Target, ribosomal silencing factor RsfS from Petrotogaceae (possibly one domain of the protein): MKIKSEEEIFELAKKIYKVIDEKDGINIKVLDMKNSPLLVDYFIIATGNSETHLNAIKEAVVEEFKKNDHQLLYYDRDRITDWIIVDGGSIVVHLFSEKAREFYDLEGLWVESERIKID
Starting binder, a nanobody of 119 residues: QVQLVESGGGLVQAGGSLRLSCAASGSIGIFLVAGWYRQAPGKQRELVATIKGSGSTDYADSVKGRFTISRDNAKNTVYLQMNSLKPEDTAVYYCRHYYLENWGPSEYWGQGTQVTVSS

The predicted pose of the binder on its target:
């Protein structure tokens, strides 16, 4: 089991971003959480347009973590919800329906810590 | 675990005011959203007002301009100031809070407080 450097975690976050984009994830944001009280380096937040779309994105994200030898702490397996979480510890992916994303406004909590550009 | 306790309900004449309080206690996660809901006898429960962690608020059309939702972060307490009360506002009022805990939102409800507006 390999411990990744800060740079390796950022490169993995970029790979996860690209996988979500390839699956037509909507309004994808990467938030830098390293200055937050949470023990997380990055949140990656995206919207899907249906439960099936959300699940397809989730499966692709899980596979990308596995491809990069990154152990997951938790992810939703058999449940279709308005908010799906794939918890990689240092990187946590949040997949929302449009309504749930607006309602919970997770990203509104960390406006000043936000980093929103992936090349 | 979070416990929610509502207070401030009672009997009031039309045109009067009441202030409801919803105090959260216990092992509180990251605050996401709170709302006040109401249910009159024989009717479905309806959303009255919401407040998000960002401070953003929203109101049902029937209460706009008369009700104000607010939150005291230090006390983990959400308030509903109800002015210009009408007999139509008679209902049991419930607070509902969402917190980000382990892997998603945890939802909590209060037991309800009765508001009765006499004509």
């Amino acid at each position: 089991m390999k411990i990744k450097s800060e740079e390796e975690i950022f490169e993995l976050a970029k790979k996860i971003y690209k996988v979500i984009d390839e699956k037509d994830g909507i309004n994808i944001k990467v938030l830098d959480m390293k200055n937050s009280p949470l023990l997380v380096d990055y949140f990656i937040i995206a919207t899907g347009n249906s439960e099936t779309h959300l699940n397809a994105i989730k499966e692709a994200v899980v596979e990308e973590f596995k491809k990069n030898d990154h152990q997951l702490l938790y992810y939703d397996r058999d449940r279709i919800t308005d908010w799906i979480i794939v918890d990689g510890g240092s990187i946590v992916v949040h997949l929302f329906s449009e309504k749930a994303r607006e309602f919970y406004d997770l990203e509104g909590l960390w406006v000043e810590s936000e980093r929103i550009k992936i090349d | 675990q979070v416990q929610l306790v509502e207070s401030g309900g009672g009997l009031v004449q039309a045109g009067g005011s009441l202030r409801l309080s919803c105090a959260a206690s216990g092992s509180i996660g990251i605050f996401l959203v709170a709302g006040w809901y109401r249910q009159a006898p024989g009717k479905q429960r309806e959303l009255v007002a919401t407040i998000k962690g960002s401070g953003s608020t929203d109101y049902a059309d029937s209460v706009k301009g008369r009700f104000t939702i607010s939150r005291d972060n230090a006390k983990n307490t959400v308030y509903l100031q109800m002015n210009s009360l009408k007999p139509e506002d008679t209902a049991v009022y419930y607070c509902r809070h969402y917190y980000l805990e382990n892997w998603g939102p945890s939802e909590y409800w209060g037991q309800g407080t009765q508001v009765t507006v006499s004509s």

RsfS proteins bind the large ribosomal subunit and keep it from joining the small one. Every structure and every binding effect described here was computed, not measured. Whether any of these nanobodies binds in reality is unknown. Residues are numbered sequentially along each chain, not by an antibody scheme.

The site on the target was largely greasy and aromatic, with acidic residues among the nonpolar ones. F103, Y104, L106 and L109 came from helices, W83, I85, D87, V92 and H94 from strands, and L38, V40, D105 and W110 from loops.

The starting nanobody met this surface with all three of its CDRs. In CDR1, I30 lay against target L38, L32 against W83, and V33 against F103 and Y104. In CDR2, K52 hydrogen-bonded to the backbone of E102 and packed against F103 and D105, while S54 hydrogen-bonded to D105. In CDR3, Y98 covered F103 and Y104, L100 met W83, P105 touched W83 and Y104, and W103 packed against Y74 and D87 with a hydrogen bond to D87. This design was the first current lead, and each round edited whichever design held that place.

Round 1 tried Y98L in CDR3. The edit was expected to hurt, and the current lead stayed. Y98 had packed against target F103 and Y104, but the model gave no reliable placement for L98. Leucine is greasy but has no aromatic ring, which probably matters beside two aromatic target residues.

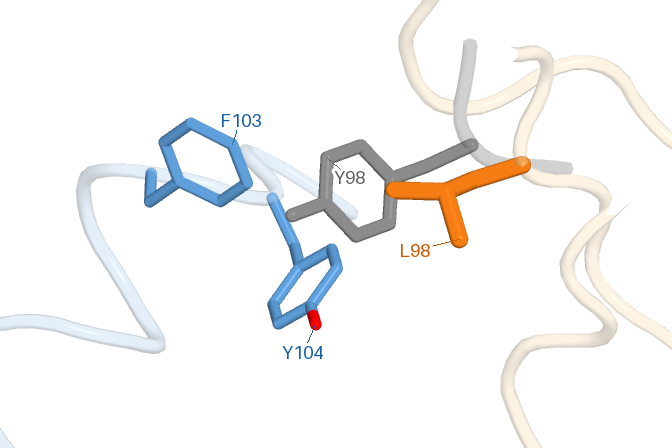
Close-up of Y98L, with the old side chain in gray, the new one in orange, and target residues F103 and Y104 in blue. These views use one predicted model apiece and draw its polar contacts as dashes; only those that persist from model to model count as bonds in the text.

Round 2 tried P105M, also in CDR3. It was expected to hurt, so the edit was dropped. P105 had rested on target W83 and Y104, and M105 could not be placed with confidence. Methionine is also nonpolar, so greasiness alone does not account for the result; the loss of proline's rigidity may.

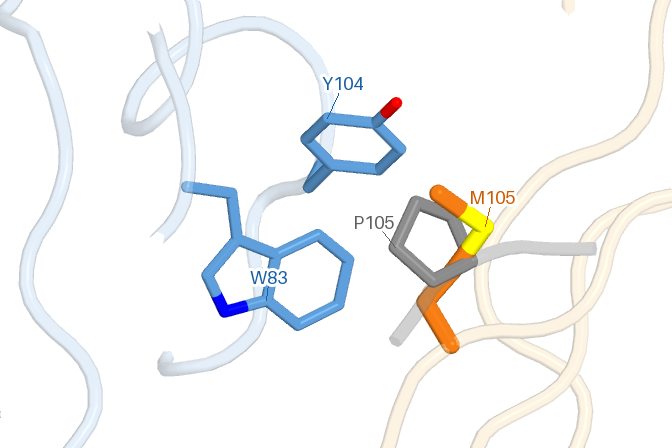
Close-up of P105M with target residues W83 and Y104.

Round 3 tried V33L in CDR1. This edit, too, was expected to hurt, and the current lead was unchanged. V33 had packed against F103 and Y104 of the target, while the pose of L33 was uncertain. Leucine is only slightly larger than valine and just as nonpolar, so a likely reason is that there was little spare room.

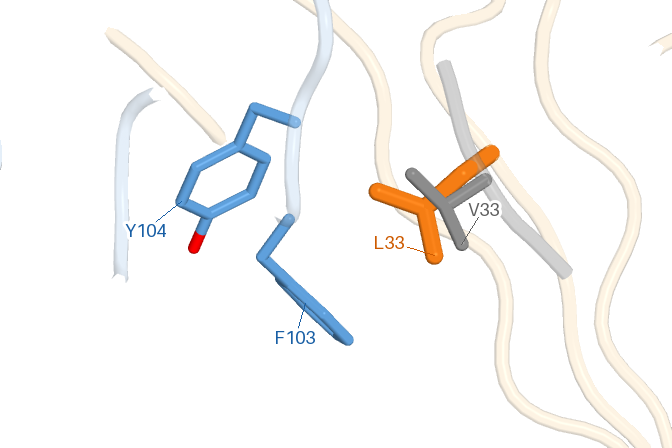
Close-up of V33L with target residues F103 and Y104.

Round 4 paired L32I in CDR1 with W103S in CDR3. Together they were expected to hurt, and neither was kept. L32 had sat on target W83, and W103 had packed against Y74 and D87 while hydrogen-bonding to D87. Neither new side chain had a dependable pose. Serine is far smaller than tryptophan and probably gave up much of that packing, but the pair cannot show how much each edit cost.

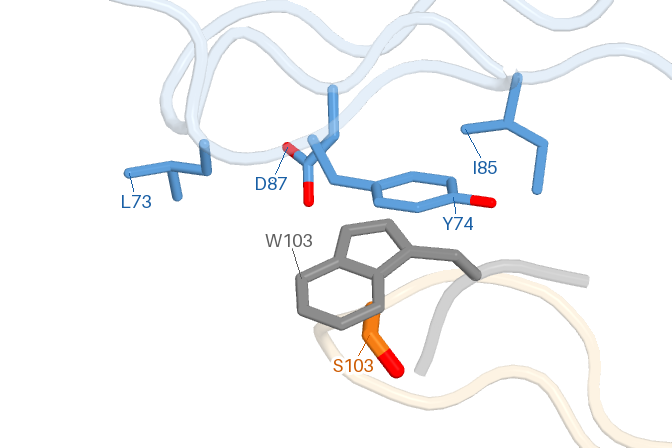
Close-up of W103S with target residues L73, Y74, I85 and D87.

Round 5 paired Y98R with P105K, both in CDR3. The pair was expected to hurt, and the current lead held its place. Y98 had covered F103 and Y104, and P105 had touched W83 and Y104, so both edits put a positive charge where an uncharged side chain had faced target aromatics. Neither R98 nor K105 was placed reliably. The charges probably suited those surfaces poorly, though the two effects cannot be separated.

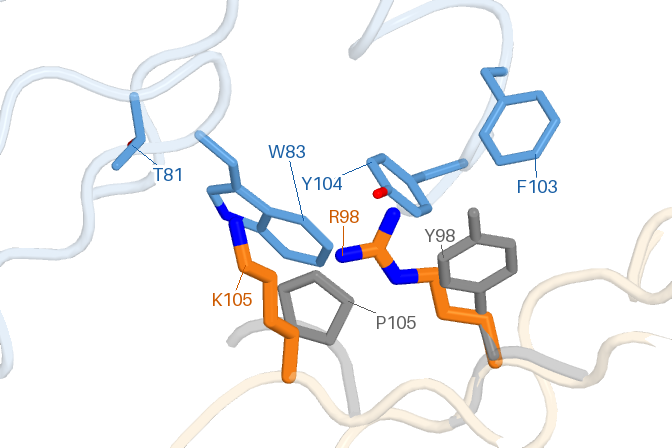
Close-up of P105K and Y98R, laid onto the earlier design's pose, with target residues T81, W83, F103 and Y104.

Round 6 paired V33Y in CDR1 with L100R in CDR3. The combination was expected to hurt badly and went no further. V33 had packed against F103 and Y104, and L100 against W83; the model was unsure where either replacement would go. Tyrosine is much bulkier than valine, and arginine brings charge to a nonpolar contact. Either could be to blame, and the round does not say which.

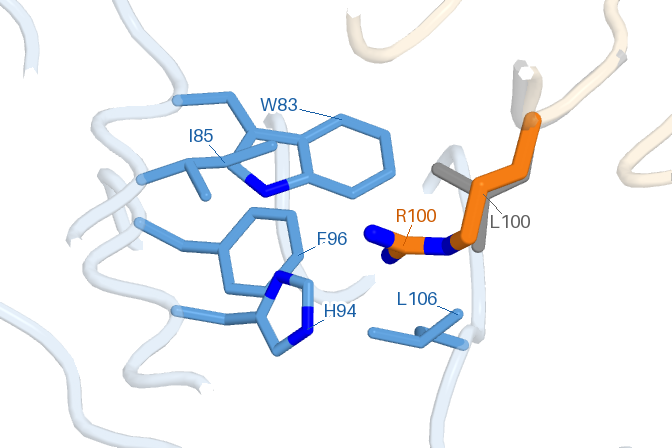
Close-up of L100R, laid onto the earlier design's pose, with target residues W83, I85, H94, F96 and L106.

Round 7 paired T57I in CDR2 with G104N in CDR3. The pair was expected to help, and the design carrying both became the current lead. Residue 57 had no steady contact with the target before or after. G104 had lightly met I85, whereas N104 made slight contact with Y74 and R79. Elsewhere, L32 now also packed against Y104, K52 also hydrogen-bonded to the backbone of F103, and W103 reached H94, while P105 lost Y104. Those gains may explain the result, but credit cannot be divided between the edits.

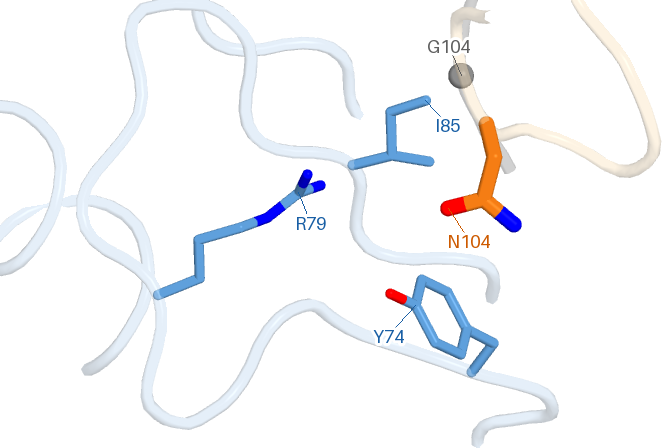
Close-up of G104N with target residues Y74, R79 and I85.

Round 8 paired I30T with V33P, both in CDR1. They were expected to hurt badly, and the current lead remained. I30 had packed against target L38, and V33 against F103 and Y104. Neither T30 nor P33 had a trustworthy pose. Threonine is more polar than isoleucine, and proline is more rigid than valine; either change could have disturbed the loop's fit.

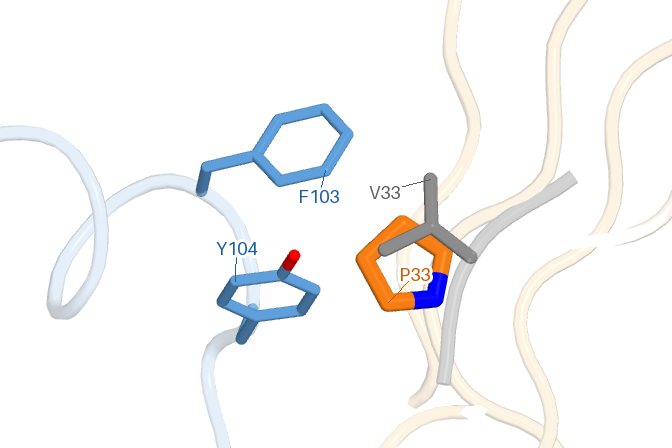
Close-up of V33P with target residues F103 and Y104.

Round 9 tried L32I alone, on a lead in which L32 packed against both W83 and Y104. It was expected to hurt badly, and L32 was kept. I32 had no well-defined placement. Leucine and isoleucine are equally greasy and equal in size, so the difference probably lies in where the side chain branches.

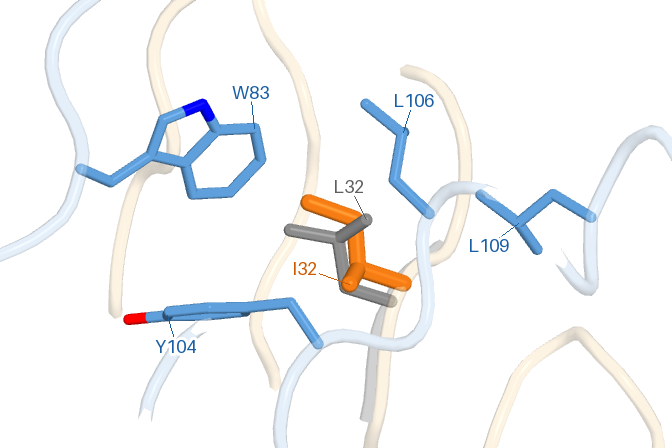
Close-up of L32I with target residues W83, Y104, L106 and L109.

Round 10 tried Y98W in CDR3. It was expected to help, and W98 entered the current lead. The old and new side chains packed against the same two target residues, F103 and Y104. Tryptophan keeps the aromatic character of tyrosine and is larger, so it probably covered more of that nonpolar surface.

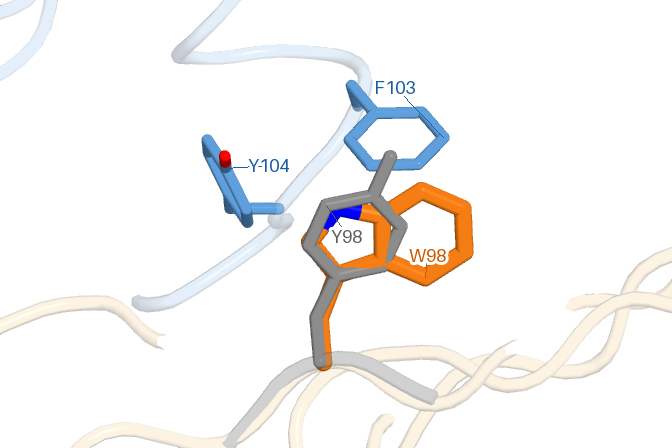
Close-up of Y98W with target residues F103 and Y104.

Round 11 tried K52V in CDR2. It was expected to hurt badly, and K52 stayed. The lysine had hydrogen-bonded to the backbone of E102 and F103 and packed against F103. Valine cannot form those side-chain hydrogen bonds, and V52 only grazed F103, Y104 and D105. S54 also stopped packing against D105. Losing the hydrogen bonds, along with a positive charge near acidic residues, probably accounts for much of the damage.

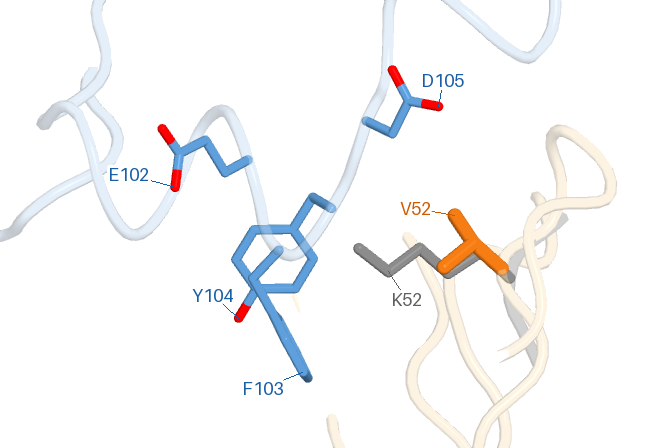
Close-up of K52V with target residues E102, F103, Y104 and D105.

Round 12 paired I30L with L32V in CDR1. Both edits were dropped, since the pair was expected to hurt badly. L30 moved from target L38 to W110, while V32 still packed against W83 and Y104, as L32 had. S54 lost its packing on D105, and W103 lost I85. Valine is smaller than leucine and may have filled the space less well, but the contacts do not fully explain so large a drop.

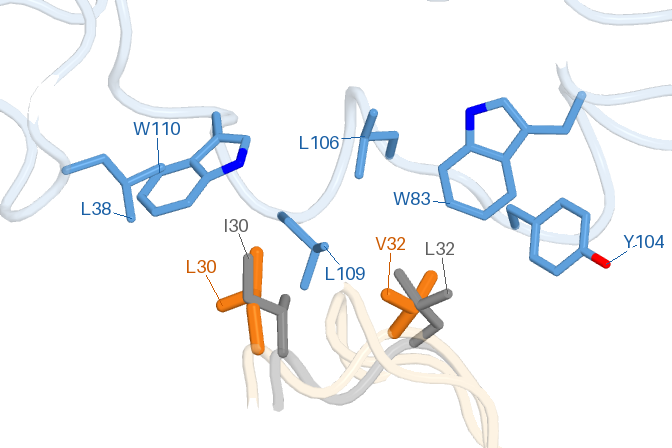
Close-up of L32V and I30L with target residues L38, W83, Y104, L106, L109 and W110.

Round 13 paired I30D in CDR1 with L100W in CDR3. This was expected to hurt badly, leaving the current lead as it was. I30 had packed against L38 and L100 against W83, and neither replacement settled into a confident position. Aspartate puts a negative charge where a greasy side chain had met leucine, and tryptophan is much larger than leucine. Both changes look unfavorable, but their shares are unknown.

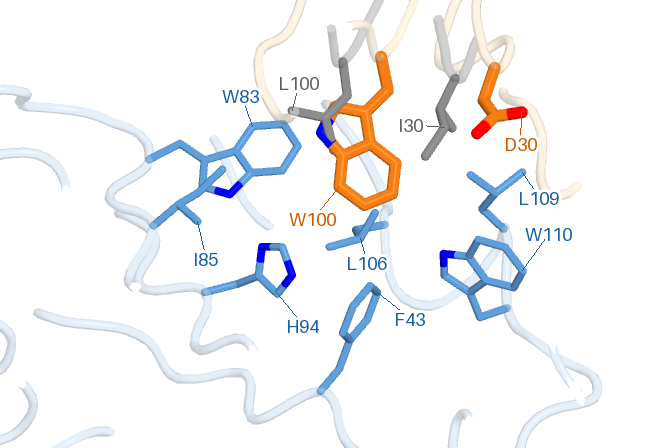
Close-up of L100W and I30D with target residues F43, W83, I85, H94, L106, L109 and W110.

Round 14 tried P105A in CDR3. It was expected to hurt, so P105 was kept. P105 packed against W83 in this lead, and A105 packed against both W83 and Y104, so local contact did not fall. S54 did lose its packing on D105, and W103 lost H94. Alanine is smaller and more flexible than proline, which may have loosened the loop.

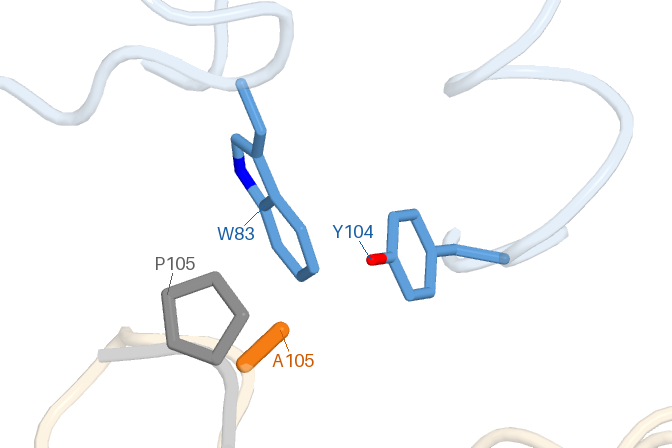
Close-up of P105A with target residues W83 and Y104.

Round 15 tried W98I in CDR3. The edit was expected to hurt, and W98 was retained. I98 still packed against F103 and Y104, and P105 even regained Y104. The contact list therefore does not explain the loss; the missing aromatic ring is a plausible reason.

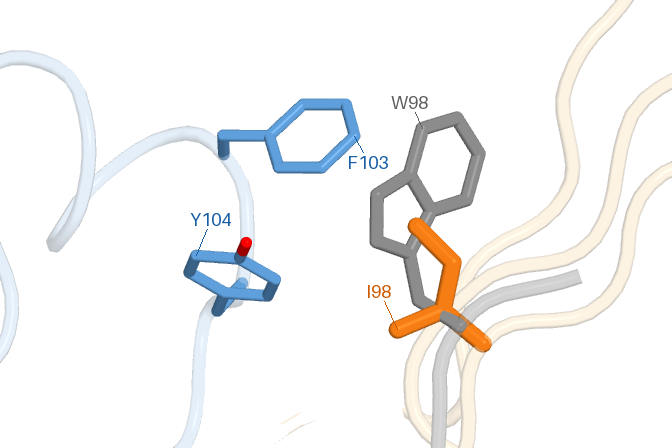
Close-up of W98I with target residues F103 and Y104.

Round 16 paired F31I in CDR1 with P105V in CDR3. Together they were expected to hurt, and the current lead stood. Residue 31 made only a slight contact with target L109 before and after. V105 packed against W83 and Y104, where P105 had packed against W83 alone, but S54 lost its packing on D105. Valine lacks proline's rigid ring, a possible factor, though F31I may have contributed.

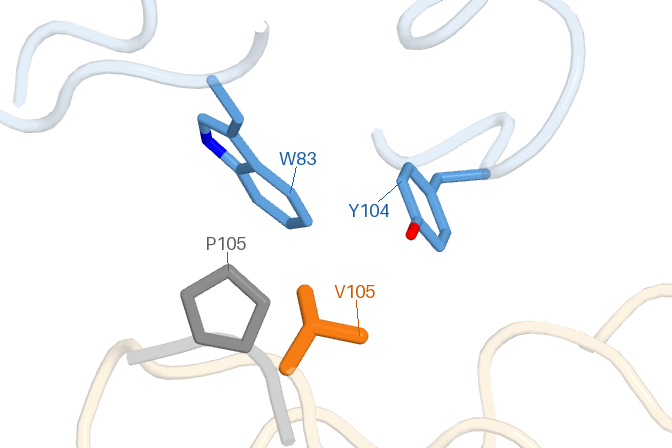
Close-up of P105V with target residues W83 and Y104.

Round 17 tried W98Q in CDR3. It was expected to hurt badly and was not carried forward. W98 had packed firmly against F103 and Y104, while Q98 made only slight contact with them. Glutamine is polar and has no ring, so it was probably a poor partner for two aromatic residues.

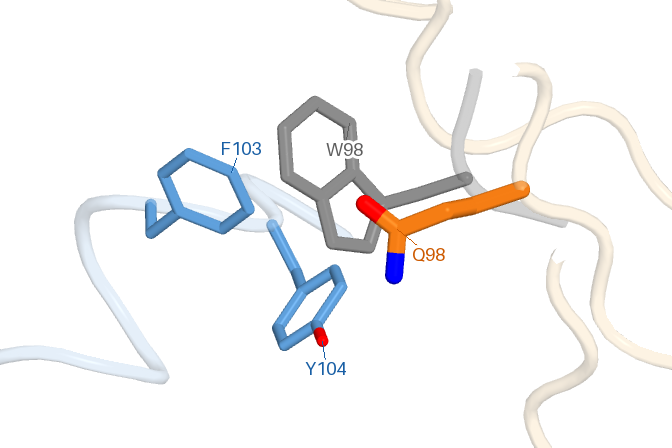
Close-up of W98Q with target residues F103 and Y104.

Round 18 paired F31L in CDR1 with N104G in CDR3, the second restoring the starting glycine. The pair was expected to help, and both edits joined the current lead. L31 kept the slight contact with L109, and G104 lightly touched W83 and I85 instead of Y74 and R79. Elsewhere, I30 gained L109 and W110 and L100 gained L106, while W103 lost H94. The added nonpolar packing probably helped, but neither edit can be credited alone.

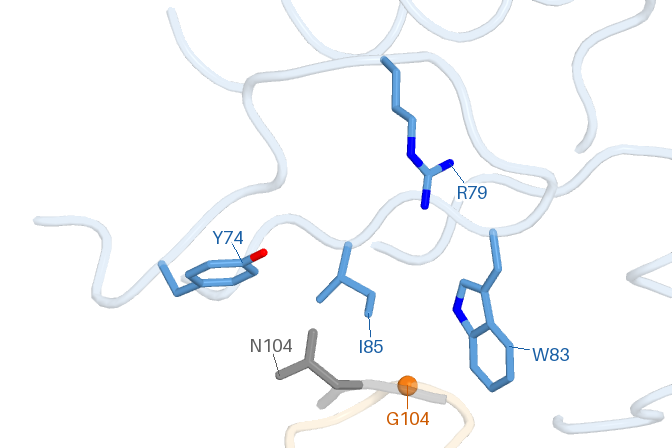
Close-up of N104G with target residues Y74, R79, W83 and I85.

That last lead was the best design overall, and it was expected to bind far better than the starting nanobody. It differed from the start by F31L, T57I and Y98W.

Final binder: QVQLVESGGGLVQAGGSLRLSCAASGSIGILLVAGWYRQAPGKQRELVATIKGSGSIDYADSVKGRFTISRDNAKNTVYLQMNSLKPEDTAVYYCRHWYLENWGPSEYWGQGTQVTVSS

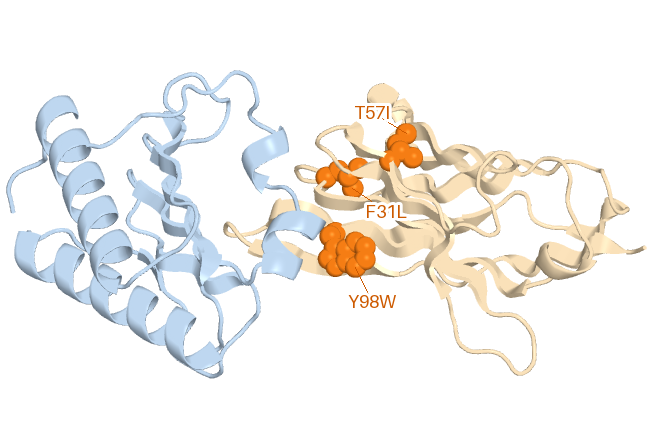
The whole final complex, with the target in pale blue, the binder in pale orange, and the side chains that differ from the start as orange spheres.

The predictions favor a binder that covers the greasy, aromatic patch closely and meets the acidic edge with a few polar contacts. Position 98 gave the clearest lesson. It faces target F103 and Y104 and favors a large aromatic side chain: tryptophan was expected to beat tyrosine, while leucine, isoleucine and glutamine each fell short when tested alone. K52 also matters, because its side chain hydrogen-bonds to the backbone of E102 and F103, and valine was a costly substitute.

In CDR1, L32 is best left as leucine against W83 and Y104, since isoleucine alone was expected to hurt badly. V33 favors a compact nonpolar side chain; leucine alone was already worse, and tyrosine and proline fared badly in pairs. P105 is best kept too: methionine and alanine each hurt alone, and packing on W83 and Y104 did not rescue alanine.

Other positions carry more doubt, because they changed only in pairs. I30 and L100 seem to favor their original greasy side chains, and W103, which hydrogen-bonds to D87 and packs around it, is probably worth keeping. F31L and T57I belong to the best design, but their separate effects are unknown, as is the better choice between glycine and asparagine at 104. What the predictions advise against is charge or lost aromaticity facing F103 and Y104, extra bulk at V33, and trusting a preserved contact as proof of a preserved fit.